The target was ribonuclease P protein component 4 from a Thermoplasmatota archaeon.

Target sequence: MARRVKKKVQQQIGEKRINRLFTVAKHQAKQGNIDYANNATRIARRIAMKTTQSLPKHYKHLLCKHCHHYLYPPITCRTRIDNGMKTITCFHCQKHSRYPYKPRK

Starting nanobody, numbered sequentially along the chain: QVQLVESGGGLVQPGGSLRLSCAASRSVSSFLLYGWYRQAPGKERESVASHTKGSPPWYADSVKGRFTISRDNAKNTVYLQMNSLKPEDTAVYYCTTLLSPTNKLSWGQGTQVTVSS

This is the structural model for those sequences.
């Protein structure tokens, strides 16, 4: 009982901290402080790991799947959509990531 | 590791034009990204225009249609052509670049643009 309650509380606190860190990352990237944005999301990833949580999918898509740096088009990455596929080129590691893309009509 | 020096700022009346230049200490053809930020007094910095290899130039909505980013590889220079200037464009303008797989933009020292009658 007590051990499970503490873990759930820790996960709730971690989730709130993760949300704030991604807000900070967006703000810093918009201002050109790319290293600060990367540091904020690195801390968010560490929180998720320590609390045995997965990052929400919409935050996972803001990180390069190769180097985990923050993706903020057009400053830190390039996004291209072609024939149902989304290709992201990360400027930090210069690797390409491809995802299925399903436009909503 | 790259030095960027802006020039071409100054005082101009509303509706006027200015061309900002950014001289680079390395070949601008090697830049992964080059761009311009601006910061008005009491406001946060904002990206105004940027260009990466393989993509069209990007512009902030507030300047789209009035500003044009370009480069001259032979002169190792990046430009920002600013037309139809408004008082809201008053700011210090900074040239920026991302040279290689670092996670940090390089910044110039800035050039003042003042749009006032």

All structures and binding outcomes described here were computed, and none came from experiment.

## Round 1: P101G

P101, in the binder's CDR3, only grazed target F91 and H92. Its replacement with glycine made predicted binding much stronger, and the variant became the running best. G101 had no steady contact of its own, but binder K104 now lay against target D35. Removing the rigid proline ring may have let the loop settle more comfortably on the target.

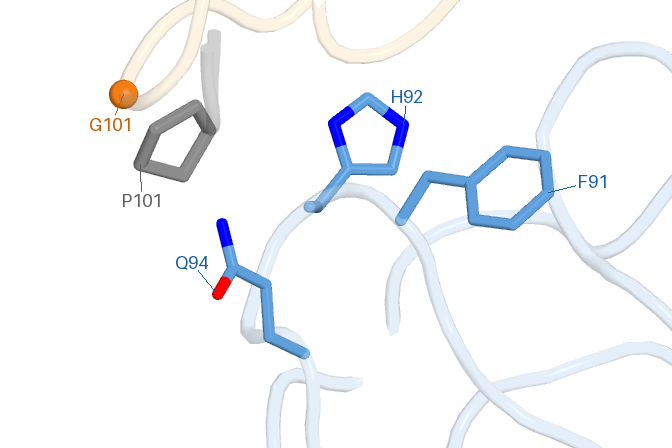
P101G near target F91, H92 and Q94, with the old side chain in gray, the new one in orange and target residues in blue. The close-ups each come from a single predicted structure, whose polar contacts are dashed; some don't hold up in repeat predictions, and the text doesn't count them.

## Round 2: W58R and L105V

Binder W58, in CDR2, rested on target P74, while L105, in CDR3, lay against target G32 and I75. Changing them to arginine and valine was strongly disfavored by the calculation, and the pair was dropped. No reliable complex emerged. A charge beside P74 or a shorter side chain at 105 could each have spoiled a nonpolar contact, but their effects were not separable.

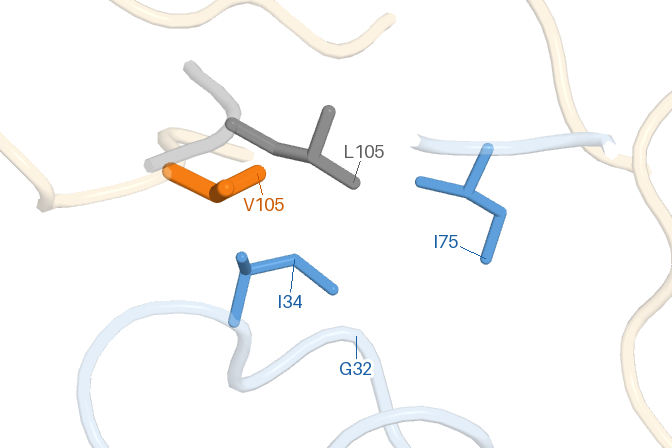
L105V with target G32, I34 and I75.

## Round 3: T52R and L98T

T52 in CDR2 and L98 in CDR3 both leaned on target F91, and were changed to arginine and threonine. Predicted binding was much weaker, leaving the running best in place. The binder could not be positioned with certainty. Both changes put more polar groups beside the phenyl ring, so either may have disrupted its nonpolar surroundings.

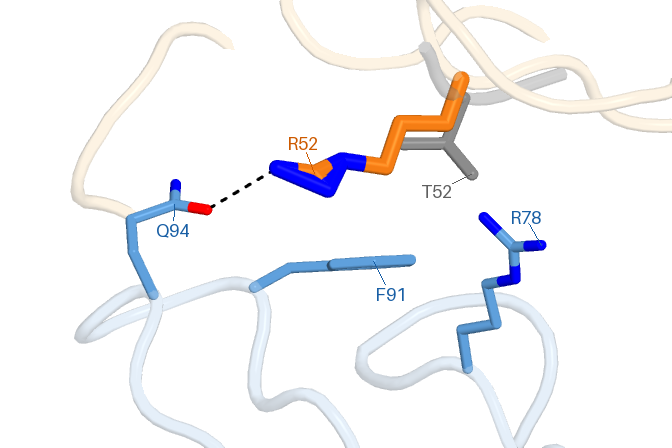
T52R with target R78, F91 and Q94.

## Round 4: K104P

The CDR3 lysine that lay against target D35 was changed to proline. The calculation strongly disfavored this, and K104 was retained. There was no dependable pose to inspect. Proline removed a positive charge beside an acidic residue and also constrained the backbone, and either effect could have unsettled the loop.

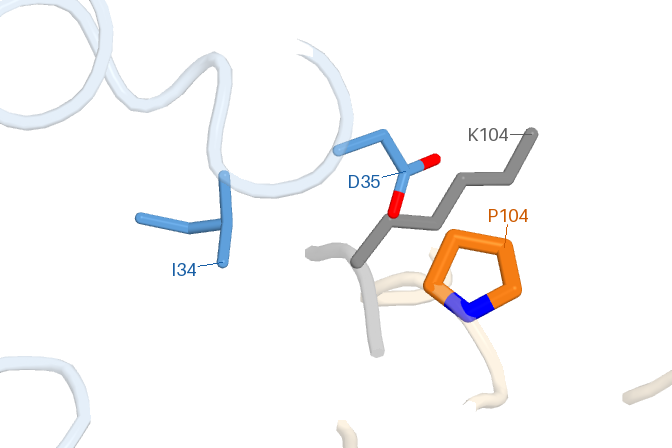
K104P with target I34 and D35.

## Round 5: L32Y and T52I

Binder L32, in CDR1, and T52 both contacted target F91. With tyrosine and isoleucine in their places, predicted binding became much weaker, and neither was kept. The binding geometry was left uncertain. Two larger side chains may have crowded F91, although this round could not assign the loss to either one.

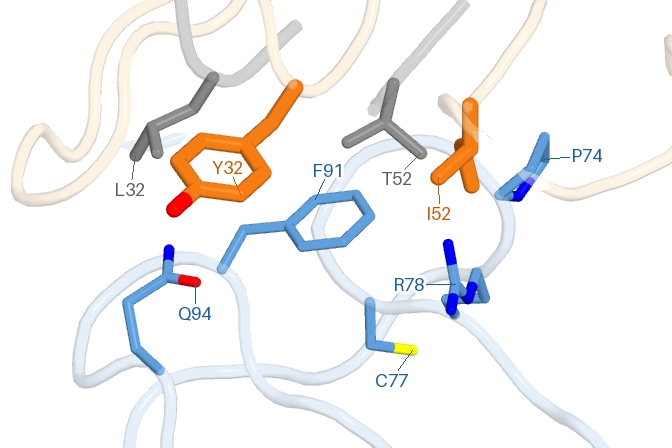
T52I and L32Y with target P74, C77, R78, F91 and Q94.

## Round 6: S50R and L105T

S50, in CDR2, brushed target P74 and I75, and L105 covered target G32 and I75. Arginine at 50 with threonine at 105 was disfavored by the calculation, so the running best stood.

R50 lay against I75, and T105 hydrogen-bonded to the backbone of target I34 and D35. Binder Y37, E44 and R45 gained hydrogen bonds around target Q31 and G32. However, binder K53 lost its backbone bond to target R78, K104 left D35, and E44 no longer fitted closely against Q31. The new polar contacts apparently did not make up for these losses and the missing leucine.

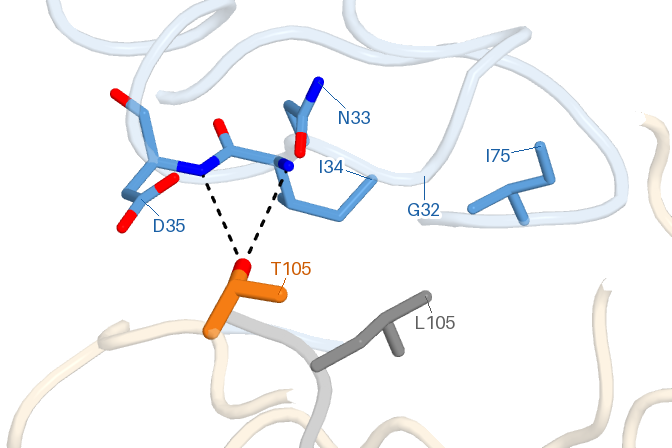
L105T with target G32, N33, I34, D35 and I75.

## Round 7: K104R

K104, next to target D35, was exchanged for arginine. Predicted binding was essentially unchanged, and lysine stayed. R104 kept the contact and formed a salt bridge with D35. Taken with the proline result, this suggested that either long, basic side chain suited the position, with little to gain from the added bridge.

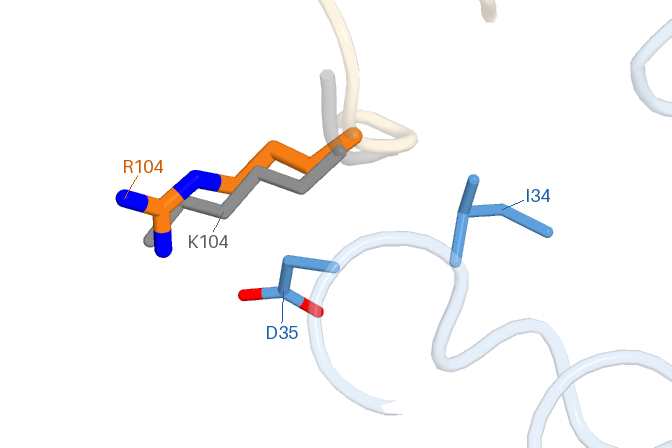
K104R with target I34 and D35.

## Round 8: L33M and S50L

Binder L33, in CDR1, sat against target I75, and S50 made only glancing contact with P74 and I75. The calculation was indifferent to methionine and leucine at these positions, and the pair was not adopted. M33 kept the I75 contact, L50 pressed against P74 and I75, and binder T52 gained a hydrogen bond to the P74 backbone. The extra contacts brought no net benefit, though opposing effects of the two changes could have cancelled.

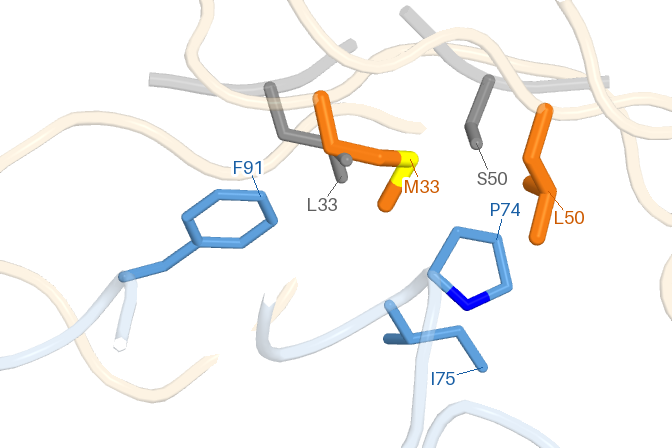
L33M and S50L with target P74, I75 and F91.

## Round 9: N103H

N103, in CDR3, lay loosely among target I34, D35, N38, H69 and H92. Histidine left predicted binding about where it was and was not carried forward. H103 nestled against H69 and H92 and hydrogen-bonded to the latter. These contacts may have been too exposed to solvent to add much.

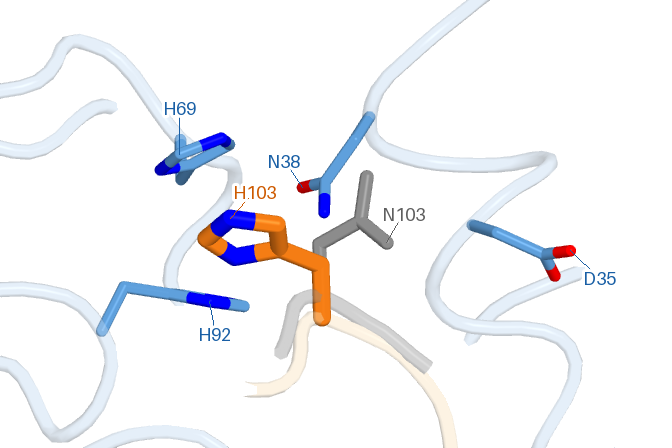
N103H with target D35, N38, H69 and H92.

## Round 10: N103Y

The same loosely engaged asparagine was changed to tyrosine. This was neither favored nor disfavored by the calculation, and N103 remained. Y103 rested against target H69 and H92 without the hydrogen bond that histidine had made. The site evidently had room for a large ring but did not reward it.

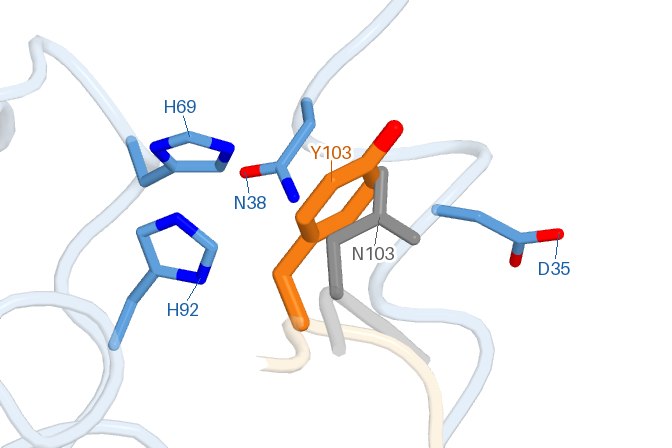
N103Y with target D35, N38, H69 and H92.

## Round 11: L105R

L105, which contacted target G32 and I75, was changed to arginine alone. Much weaker predicted binding followed, and leucine was kept. The model gave no trustworthy arrangement of the two proteins. A long, charged side chain probably suited this nonpolar patch poorly. Together with the paired valine and threonine changes, the result pointed to a need for leucine's shape and hydrophobicity.

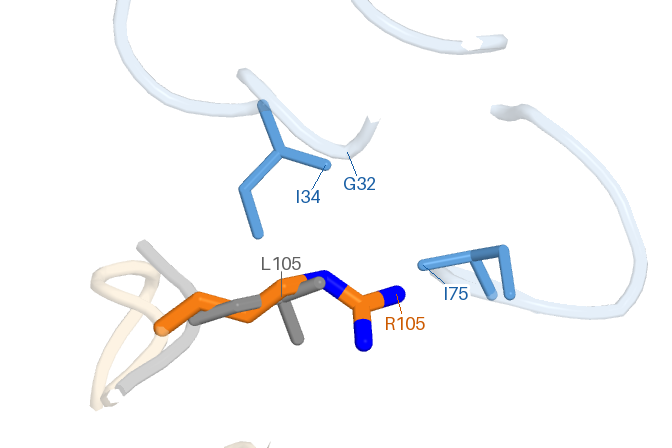
L105R overlaid on the earlier design's pose, with target G32, I34 and I75.

## Round 12: L32Y

L32, which lay against target F91, was changed to tyrosine, this time with T52 intact. The change was strongly disfavored by the calculation and was discarded. Again the binder found no well-defined placement, possibly because the ring was too bulky for the space beside F91. L32Y alone could therefore have accounted for round 5, leaving the effect of T52I unknown.

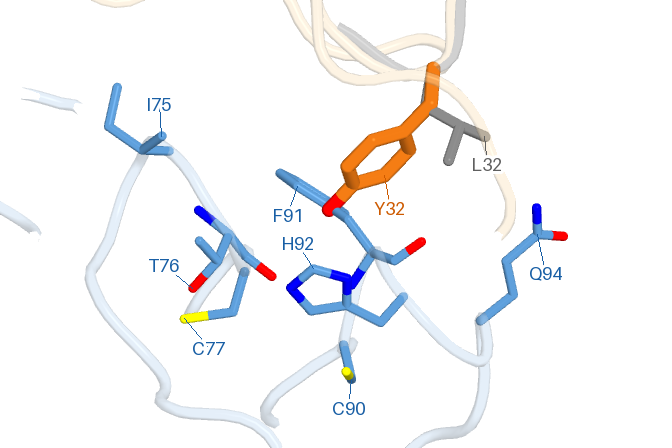
L32Y overlaid on the earlier design's pose, with target I75, T76, C77, C90, F91, H92 and Q94.

## Round 13: T102V and N103Q

In CDR3, T102 skimmed target H92, and N103 had only its faint contacts around H69 and H92. Valine and glutamine made no appreciable difference to predicted binding, so the running best was unchanged. V102 remained marginal, while Q103 reached both histidines and hydrogen-bonded to H69. Once more, closer contact from position 103 appeared to count for little.

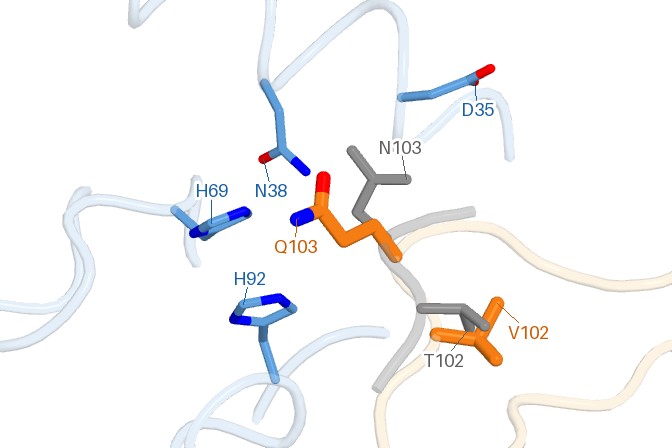
N103Q and T102V with target D35, N38, H69 and H92.

## Round 14: L98Y and N103S

L98, which leaned on target F91, was changed to tyrosine, and the lightly engaged N103 to serine. Predicted binding was stronger, and both changes entered the running best. Y98 kept the F91 contact and extended to target T76, whereas S103 stayed as peripheral as asparagine had been. The broader aromatic surface at 98 was a plausible source of the gain, but neither change was tested alone.

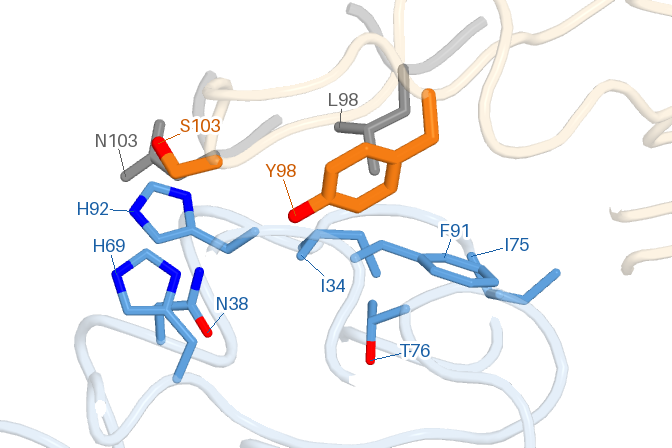
N103S and L98Y with target I34, N38, H69, I75, T76, F91 and H92.

## Round 15: L33M

L33, by now touching both target I75 and F91, was changed to methionine on its own. The calculation favored the change, and it was carried forward.

M33 contacted the same two residues. Binder L32 gained contact with target Q94 and G101 formed a backbone-to-backbone hydrogen bond with target H92, while binder G54 lost its backbone bond to target R80. The flexible, unbranched methionine may have allowed a better fit around I75 and F91. In round 8, S50L might have masked this benefit, or the benefit might have required the changes made in round 14.

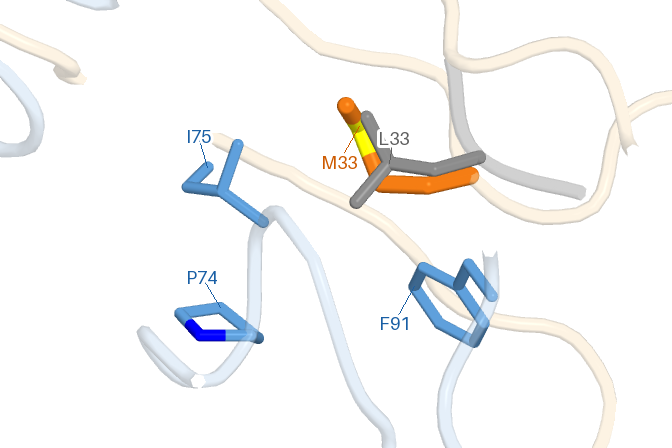
L33M with target P74, I75 and F91.

## Round 16: S50A and T52P

In CDR2, S50 lay at the fringe of target P74 and I75, and T52 contacted target F91. With alanine and proline at these positions, predicted binding was stronger, and the variant became the running best.

A50 still made little contact, and P52 rested on P74 instead of F91. Binder S55 came against target R78 and Y98 reached target H92, although G101 lost its backbone bond to H92. Proline may have steadied CDR2, and both changes removed a hydroxyl near a nonpolar patch. Their individual contributions remained unresolved.

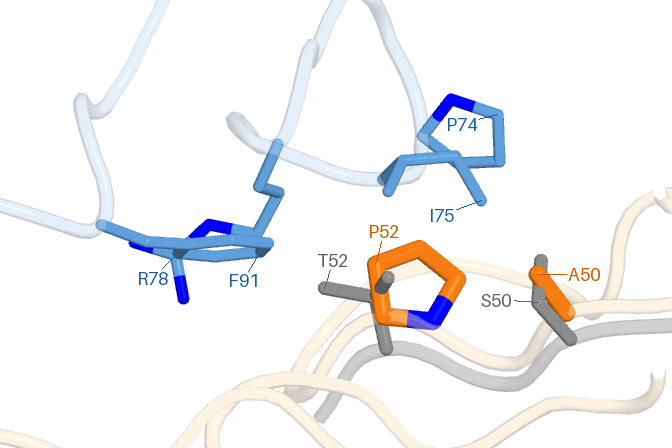
T52P and S50A with target P74, I75, R78 and F91.

## Round 17: S100Y

S100, in CDR3, hydrogen-bonded to target Q94 and was changed to tyrosine. The calculation showed no real preference, and serine stayed. Y100 lay against Q94 without the hydrogen bond, apparently trading a small polar contact for a broader one of similar value.

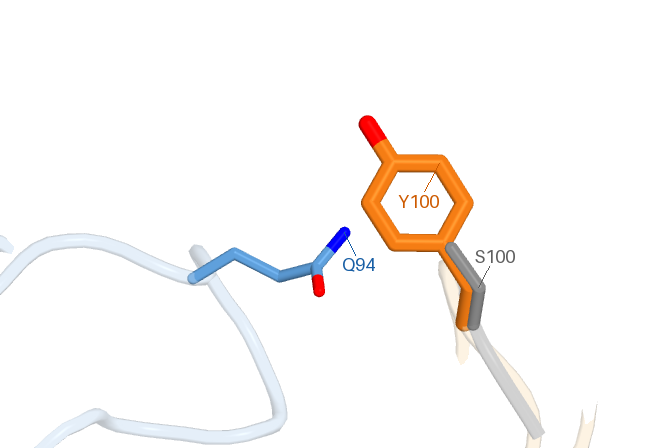
S100Y with target Q94.

## Round 18: T102H

Binder T102, now hydrogen-bonded through its backbone to target H92, was changed to histidine. Predicted binding held level, and the change was not kept. H102 made the same bond, which probably explained why the side chain mattered little.

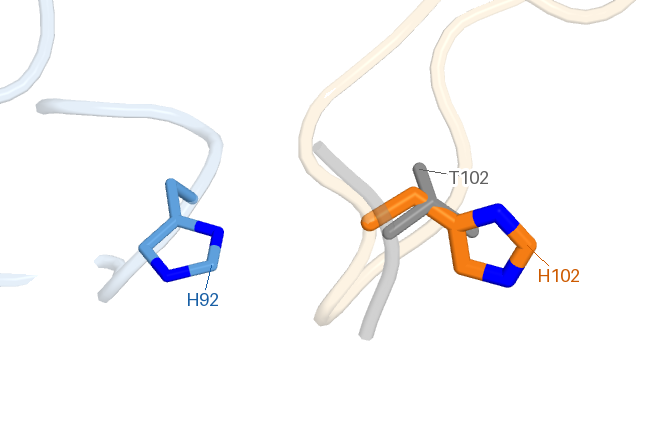
T102H with target H92.

## Round 19: W58L

W58, which rested on target P74, was changed to leucine. Predicted binding remained much the same, and tryptophan was retained. L58 preserved the P74 contact, suggesting that a smaller nonpolar side chain sufficed. Whether arginine had been harmful here in round 2 remained open, because L105V had accompanied it.

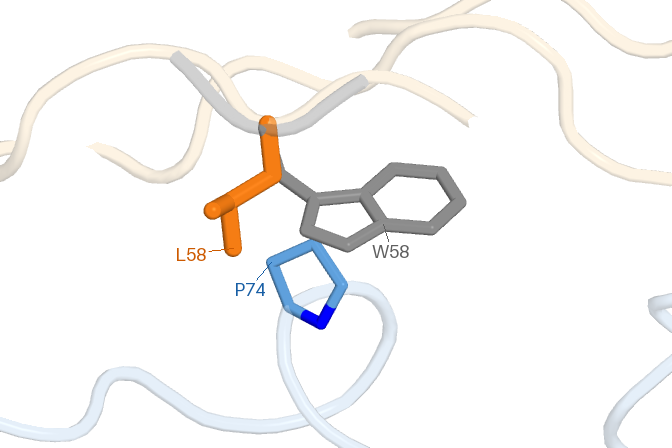
W58L with target P74.

## Final design and target preferences

The best design overall was that of round 16, carrying L33M, S50A, T52P, L98Y, P101G and N103S. Its predicted binding was much stronger than that of the starting nanobody, and its interface was modelled with confidence.

Final sequence: QVQLVESGGGLVQPGGSLRLSCAASRSVSSFLMYGWYRQAPGKERESVAAHPKGSPPWYADSVKGRFTISRDNAKNTVYLQMNSLKPEDTAVYYCTTYLSGTSKLSWGQGTQVTVSS

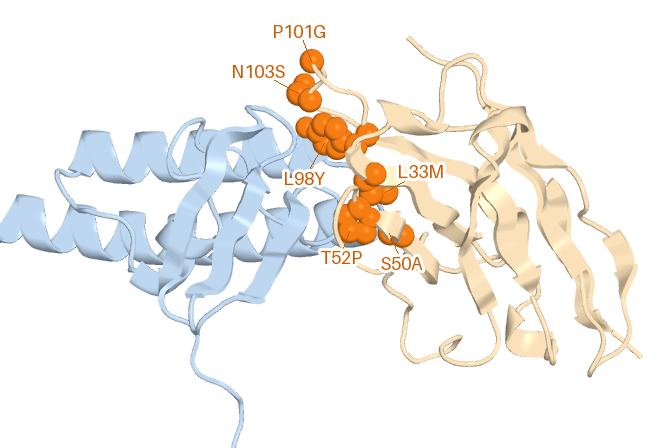
The whole final complex, with the target in pale blue, the binder in pale orange and the side chains that differ from the start as orange spheres.

The predictions favored well-fitted, largely nonpolar cover over target P74, I75 and F91. On the binder, that meant leucine at 32, methionine at 33, tyrosine at 98 (adopted with S103), alanine and proline together at 50 and 52, and tryptophan or leucine at 58. In CDR3, they favored glycine over proline at 101, lysine or arginine at 104 beside target D35, and leucine at 105 against target G32, I34 and I75.

Binder framework residues Y37, E44, R45 and W107 engaged target H27 and Q31 to N33, and the backbone of K53 and G54 bonded to target R78 and R80. These positions were never varied, so their preferences remained unknown. Positions 100, 102 and 103 tolerated varied side chains, and extra contacts there brought no predicted gain.

The clearest changes to avoid were L32Y, K104P and L105R, each strongly disfavored on its own. Arginine at 50, 52 or 58, isoleucine at 52, threonine at 98, and valine or threonine at 105 appeared only in disfavored pairs, so the evidence against each was less certain.